# Designing an antibody against ribonuclease VapC

This site on ribonuclease VapC, from Bacillales, poses a problem of mixed chemistry. Its largely helical surface sets leucines and isoleucines beside glutamates, lysine and arginine, so a binder must cover nonpolar groups without stranding charged ones. All structures and outcomes here come from calculation, not from experiment.

Target sequence: MSRGYLLDTNIAIAILTNESNVIDFIQQASRDKMPIYFSAITVSEVFAGLKHEEQLLAEKLFTSKRCIDVTSEIAKLAGTLRRNFKRKGRKLKTPDALIIETASVHELTLVSRDSDMKSVEQELDIPRLNIDAN

Starting antibody Fv: VH: QVQLVESGGGVVQPGRSLRLSCAASGFEFEDYEMHWVRQTPDRGLEWVAIIIQDRKRTFYADSVKGRFTISRDNYKNTLYLQMNSLRAEDTAVYFCARGVPLSFLDGYDDYWGQGTLVTVSS VL: DIQMTQSPSTLSASVGDRVTITCRASQSIGNYLAWYQQKPGKAPKLLIYKGKSLQTGVPSRFSGSGSGTEFTLTISGLQPDDFVTYYCLQIRNQHTFGQGTKVEIK

Predicted structure:
Amino acid sequence: MSRGYLLDTNIAIAILTNESNVIDFIQQASRDKMPIYFSAITVSEVFAGLKHEEQLLAEKLFTSKRCIDVTSEIAKLAGTLRRNFKRKGRKLKTPDALIIETASVHELTLVSRDSDMKSVEQELDIPRLNIDAN
Amino acid sequence: QVQLVESGGGVVQPGRSLRLSCAASGFEFEDYEMHWVRQTPDRGLEWVAIIIQDRKRTFYADSVKGRFTISRDNYKNTLYLQMNSLRAEDTAVYFCARGVPLSFLDGYDDYWGQGTLVTVSS
Amino acid sequence: DIQMTQSPSTLSASVGDRVTITCRASQSIGNYLAWYQQKPGKAPKLLIYKGKSLQTGVPSRFSGSGSGTEFTLTISGLQPDDFVTYYCLQIRNQHTFGQGTKVEIK
Repeated sequence: MSRGYLLDTNIAIAILTNESNVIDFIQQASRDKMPIYFSAITVSEVFAGLKHEEQLLAEKLFTSKRCIDVTSEIAKLAGTLRRNFKRKGRKLKTPDALIIETASVHELTLVSRDSDMKSVEQELDIPRLNIDAN
Repeated sequence: QVQLVESGGGVVQPGRSLRLSCAASGFEFEDYEMHWVRQTPDRGLEWVAIIIQDRKRTFYADSVKGRFTISRDNYKNTLYLQMNSLRAEDTAVYFCARGVPLSFLDGYDDYWGQGTLVTVSS
Repeated sequence: DIQMTQSPSTLSASVGDRVTITCRASQSIGNYLAWYQQKPGKAPKLLIYKGKSLQTGVPSRFSGSGSGTEFTLTISGLQPDDFVTYYCLQIRNQHTFGQGTKVEIK
């Protein structure tokens, strides 16, 4: 049972650029009473590339109620996840591992467009939604 | 019925301070971003400040940054504008307005108060 | 900051005319553009949001078009109450109004 959606960085960027199918998803989530969240990692990644004209919208998007901090628990789980992938010959970047474990710890559905997440989703036993899949 | 009523305007000397208030009713005040917009005959409409639902997130026009502070009291359903170090060019009618998200992150001013006049002159 | 240039500053027309008012943004604002009408002594009234969407209760003779940097407000069949001032507003970043267009009786 998902307690809401964790939106990855690409989805956050699509919201800020007003991409219609992503906005439609957000509006449907509101009608379904499914809250949306972002990892603090996503906030950092968005702000690193933020254009001046996007600053007001980014601040509206990343309210405190929508942002989830990286805790030491999440950090330990992400490190363990990366070690397990490395043992299997797979490279998993730290930001991705932190986002994945944030979704796991908070019982959230990870929402993304990154096809790299498909294989990780099944191995992590966390629900994932590809927003580009009809 | 949505109502926004500004108060606190008046005549003041340059360098002095005023605090404007906007009493809101007819809607769930804490769920909306709120704006201050001012108007003069020669410069037209100029946004002054925006406060989003998170009271920590405020944005100001460059012309007032550092001198004006927007704030809100969600218990009293009241929006404020503290105006310090007033200058003659701050003379204007000041409106409060409600920003409504008609999509998701947009905040179009759908309801406005009738305005309060601030005159800064010696 | 995004600059909004509104033209013309003043427009003379007759009842029944079709008129257009243009706003140009100094950089792309997507569809984050609204049009407002203001009657003397009154607060502004929202006409158009998202560049072309008609606000509830606004007559269909008002229409908006454009995206990116160029936007127009068209009034088809001017009515006596339409001879007032119009403003565009961008909200892509910190809000910026155009300088206004006064529509006057010819």

Numbering is sequential along each chain. H: and L: mark the antibody's heavy and light chains, and unprefixed residues belong to the target. Each step mutates the incumbent, the best design so far, and is judged against it. Mutations come in pairs, so individual explanations are inferences.

## Step 1

What follows from H:I52L in CDR-H2 and L:H95Y in CDR-L3?

Prediction: The pair is favored by the calculation and carried forward. H:Leu52 packs against Lys60, as the isoleucine does. L:His95 only grazes Leu56, whereas the larger tyrosine ring rests on it, plausibly covering more nonpolar surface.

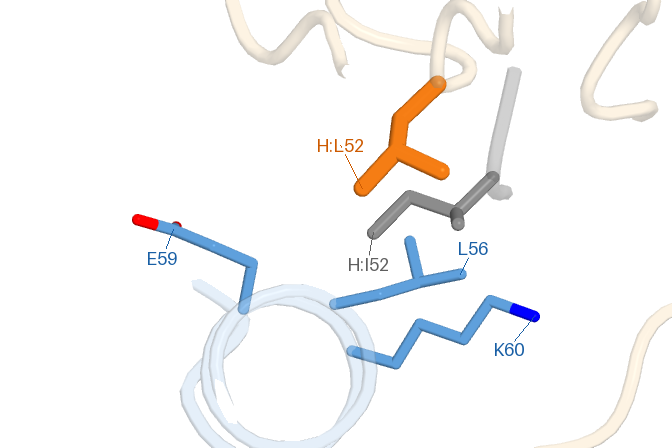
H:I52L near Leu56, Glu59 and Lys60, with the old side chain gray, the new one orange and target residues blue. Here and below, any dashes link polar atoms that lie close in one sampled model; only those that persist from model to model count as bonds in the text.

## Step 2

How do H:E33Q in CDR-H1 and L:Y95W fare?

Prediction: They rank far lower, and the incumbent stays. No reliable pose emerges. Neutral glutamine cannot reproduce the salt bridge from H:Glu33 to Lys60, and tryptophan may be too bulky where L:Tyr95 meets Leu56.

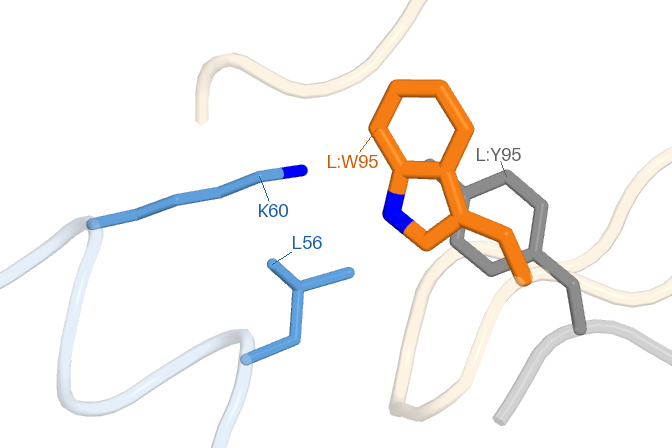
L:Y95W beside Leu56 and Lys60.

## Step 3

What if H:L52I accompanies H:L105E in CDR-H3?

Prediction: Binding is predicted to weaken greatly, and the pair is dropped. The variant's placement is uncertain. Isoleucine at H:52 already meets Lys60 in the starting design, so suspicion falls on the glutamate. H:Leu105 lies against Lys60 and Leu61, where partly burying a carboxylate could be costly despite the nearby lysine.

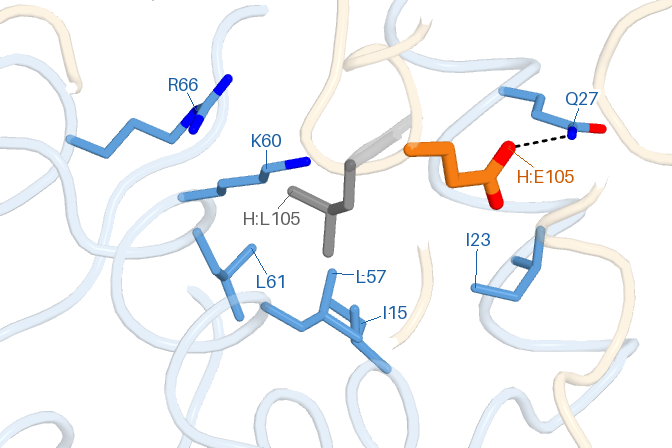
H:L105E with Ile15, Leu57, Lys60 and Leu61 among its neighbors.

## Step 4

What is the effect of L:Y32N in CDR-L1 with L:Y95D?

Prediction: The calculation strongly disfavors both together, leaving the incumbent in place. In the incumbent, L:Tyr32 covers Asn18 and L:Tyr95 covers Leu56. The model settles on no dependable arrangement, perhaps because small polar groups cannot replace these broad rings.

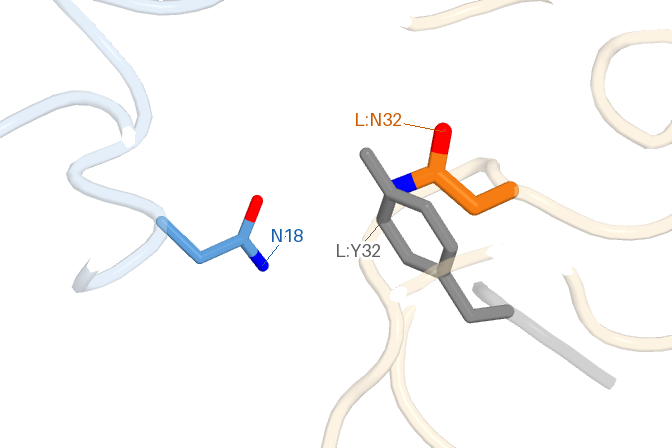
L:Y32N next to Asn18.

## Step 5

Where does H:I50T in CDR-H2 rank when paired with L:R92N in CDR-L3?

Prediction: The variant ranks far below the incumbent and is discarded. H:Ile50 merely brushes Leu56, while L:Arg92 lies along Leu57 and hydrogen-bonds to the Leu16 backbone. Asparagine may lack that reach, though without a trustworthy pose the cause stays open.

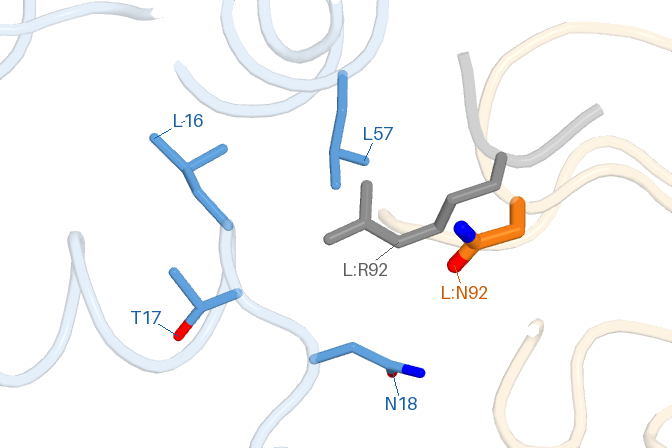
L:R92N near Leu16, Thr17, Asn18 and Leu57.

## Step 6

What happens with H:D106L in CDR-H3 and L:N93L?

Prediction: The pair is computed to be highly unfavorable and is not kept. No convincing complex results. L:Asn93 packs on Glu53 and hydrogen-bonds to its backbone, a bond that a leucine side chain cannot make. H:Asp106 has little contact with Lys60, but its charge may still complement the lysine.

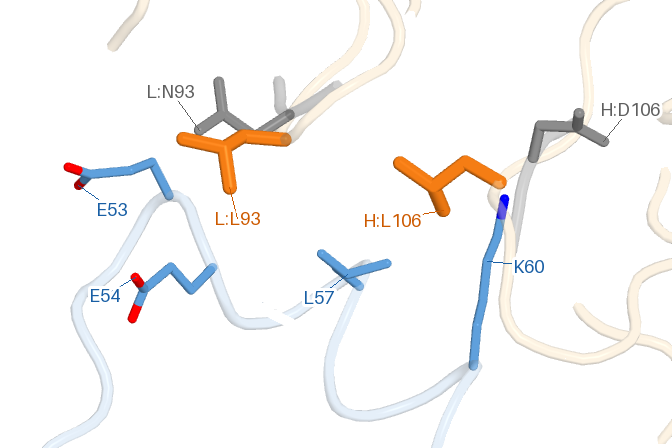
L:N93L and H:D106L with Glu53, Glu54, Leu57 and Lys60.

## Step 7

How does H:L52I perform alongside H:F104W in CDR-H3?

Prediction: The pair is predicted to diminish binding, so the incumbent holds. H:Leu52 contacts Lys60, and H:Phe104 nestles among Ile15, Ile26, Leu61 and Arg66. Tryptophan could crowd this mostly nonpolar patch, but the variant's pose is too uncertain to show it.

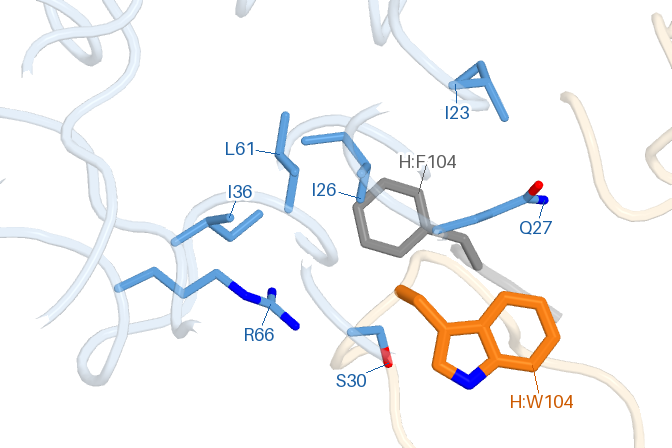
H:F104W amid residues including Ile23, Ile26, Ile36, Leu61 and Arg66.

## Step 8

What comes of H:R57K in CDR-H2 and L:G30I in CDR-L1?

Prediction: This variant ranks higher and becomes the incumbent. Lysine preserves the arginine's packing and salt bridge with Glu59, although a hydrogen bond to that residue's backbone is absent in this model. L:Ile30 packs against Asn18, which glycine scarcely reaches. Elsewhere, H:Leu52 gains contact with Glu59 and L:Arg92 loosens from Leu57. Added surface with the charge pair intact may explain the gain.

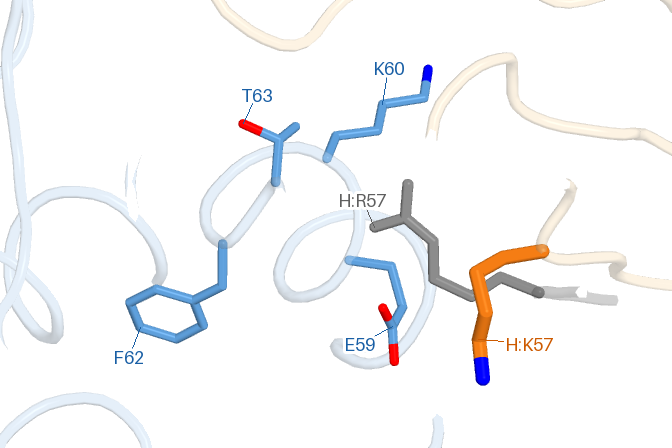
H:R57K beside Glu59, Lys60, Phe62 and Thr63.

## Step 9

How does the calculation treat H:L52S with L:N93D?

Prediction: It heavily disfavors the pair, which is set aside. The binding geometry is unresolved. Serine is probably too small to span Glu59 and Lys60 as H:Leu52 does, and aspartate risks repulsion where L:Asn93 meets Glu53.

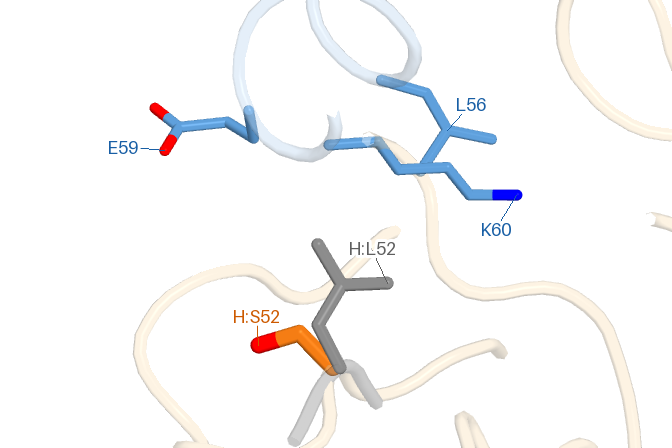
H:L52S overlaid on the earlier design's pose, near Leu56, Glu59 and Lys60.

## Step 10

What results from H:E33Q together with H:L105D?

Prediction: Binding is expected to weaken sharply, and the incumbent remains. The pose shifts, with H:Gln33 only skimming Lys60 in place of the salt bridge. H:Leu105 packs on Leu57, Lys60 and Leu61 and makes a backbone hydrogen bond to Lys60, but aspartate just brushes Gln27. H:Lys57 also loses its salt bridge to Glu59, and H:Phe104 leaves Arg66, suggesting that these contacts support one another.

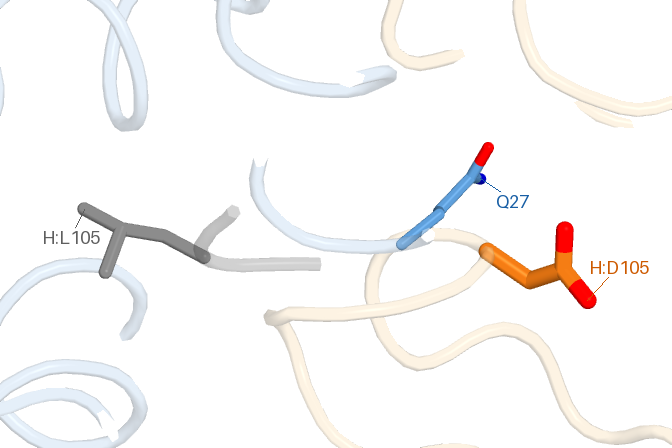
H:L105D near Gln27, with the earlier binder superimposed on the variant's pose.

## Step 11

How do H:F59Y in CDR-H2 and H:L105Q compare with the incumbent?

Prediction: They rank much lower and are rejected. H:Tyr59 retains the phenylalanine's packing on Leu56 and Glu59, but not on Gln55. H:Gln105 finds no stable partner, abandoning Leu57, Lys60 and Leu61. The pose moves, and new contacts, including H:Glu33 packing on Lys60 and L:Tyr32 on Leu57, do not compensate. Glutamine is neutral, so the trouble at H:105 may be polarity as well as charge.

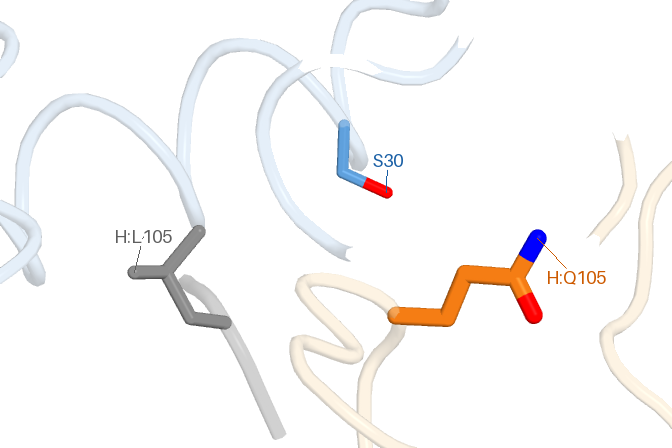
H:L105Q near Ser30, with the earlier binder superimposed on the variant's pose.

## Step 12

What do H:F104S and L:R92Y do together?

Prediction: They are computed to be unfavorable, and neither is adopted here. Serine gives up the phenylalanine's contacts with Ile15, Ile26, Leu61 and Arg66, and H:Leu105 loses its backbone hydrogen bond to Lys60. Meanwhile, L:Tyr92 packs on Glu53 and Leu57, replacing an arginine now only loosely engaged. H:Leu105 reaches Ile15, L:Ile30 meets Thr17 and L:Asn31 bonds to Asn18, but the vacated nonpolar patch probably outweighs these gains.

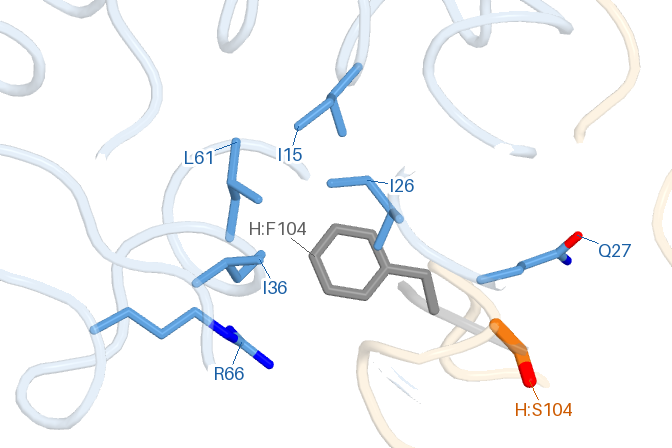
H:F104S facing Ile15, Ile26, Gln27, Ile36, Leu61 and Arg66.

## Step 13

What is the outcome of H:L52Y with H:F104I?

Prediction: A large drop in binding is predicted, so the incumbent stands. The variant cannot be placed reliably. Tyrosine may crowd Glu59 and Lys60 where leucine fits. Isoleucine stays nonpolar, but may not fill the space between Ile15, Ile26, Leu61 and Arg66 as the phenyl ring does.

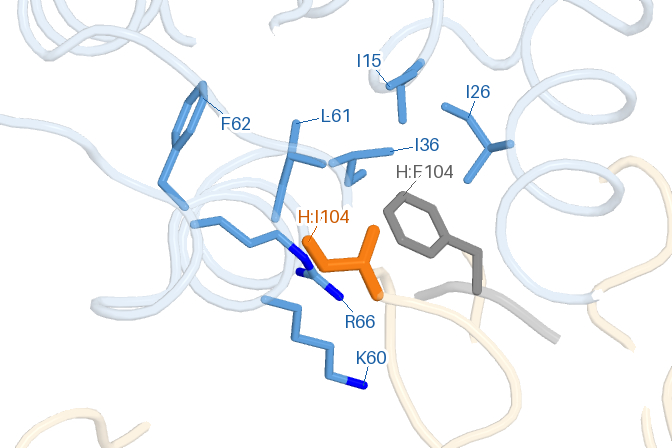
H:F104I overlaid on the earlier design's pose, near Ile15, Ile26, Leu61 and Arg66.

## Step 14

How does L:R92Y fare beside L:N93S?

Prediction: The pair is predicted to boost binding and joins the incumbent. Where arginine only grazes Leu16, Thr17 and Leu57, L:Tyr92 packs on Glu53, Glu54 and Leu57 and hydrogen-bonds to Glu54. L:Ser93 keeps the asparagine's packing on Glu53 and bonds to its backbone. H:Phe104 also gains Ile23, H:Leu105 gains Ile15, and L:Ile30 gains Thr17. Tyrosine's ring and hydroxyl seem suited to this mixed surface, though its contribution cannot be separated from serine's.

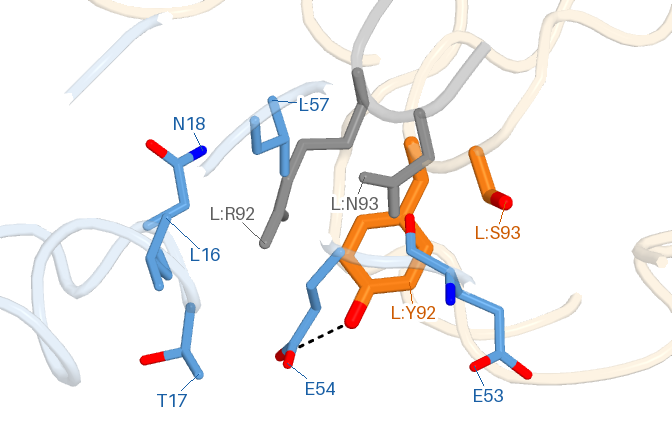
L:R92Y and L:N93S with Leu16, Thr17, Asn18, Glu53, Glu54 and Leu57.

## Step 15

What happens with H:D106P and L:I30L?

Prediction: The pair ranks far lower, and the incumbent is unchanged. No credible pose is found. H:Asp106 hardly meets Lys60 and L:Ile30 rests on Thr17, so contacts alone explain little. Proline may distort CDR-H3, or the loss of aspartate may matter, as it could in step 6.

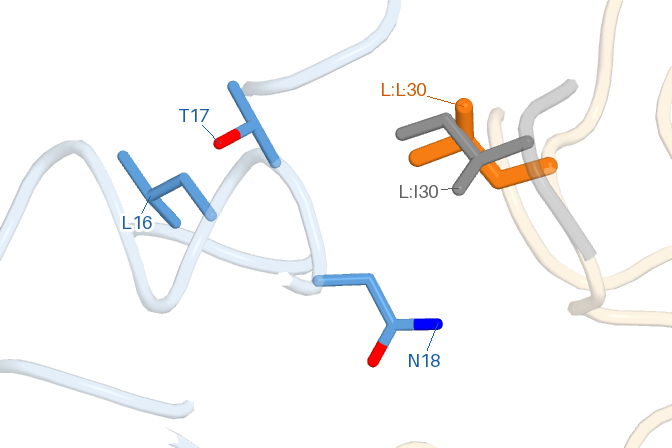
L:I30L beside Leu16, Thr17 and Asn18.

## What this target wants

The best design comes from step 14 and carries H:I52L, H:R57K, L:G30I, L:R92Y, L:N93S and L:H95Y. It ranks far above the start, with moderate confidence in its modelled interface.

Final sequence: VH: QVQLVESGGGVVQPGRSLRLSCAASGFEFEDYEMHWVRQTPDRGLEWVAIILQDRKKTFYADSVKGRFTISRDNYKNTLYLQMNSLRAEDTAVYFCARGVPLSFLDGYDDYWGQGTLVTVSS VL: DIQMTQSPSTLSASVGDRVTITCRASQSIINYLAWYQQKPGKAPKLLIYKGKSLQTGVPSRFSGSGSGTEFTLTISGLQPDDFVTYYCLQIYSQYTFGQGTKVEIK

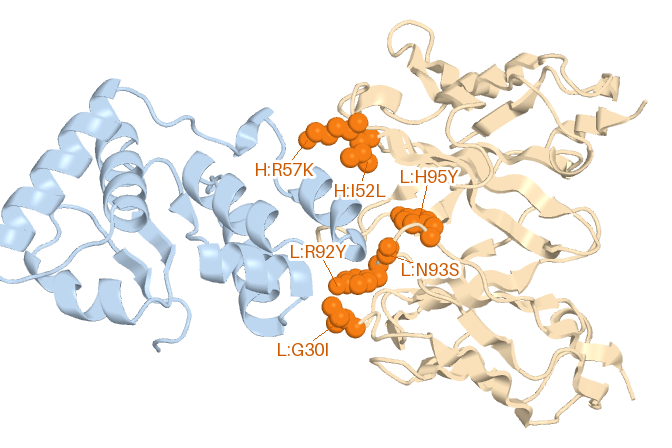
The final complex, with the target pale blue, the binder pale orange and side chains differing from the start as orange spheres.

The predictions favor a nonpolar center in CDR-H3, with H:Phe104 against Ile15, Ile23, Ile26, Ile36, Leu61 and Arg66, and H:Leu105 against Ile15, Leu57, Lys60 and Leu61. Nearby, they favor complementary charges: H:Glu33 for Lys60 and a basic H:57 for Glu59, with a medium aliphatic side chain at H:52 packing on both target residues.

Around this center, the favored design uses aromatic rings, with H:Phe59 and L:Tyr95 on Leu56, L:Tyr32 on Asn18 and Leu57, and L:Tyr92 on Glu53, Glu54 and Leu57. A small, neutral hydrogen-bonding residue at L:93 meets Glu53, and L:Ile30 covers Thr17.

Subject to the ambiguity of paired mutations, the calculations argue against polar residues at H:105, resizing H:Phe104, neutralizing H:Glu33, replacing H:Asp106 and putting aspartate beside Leu56 or Glu53.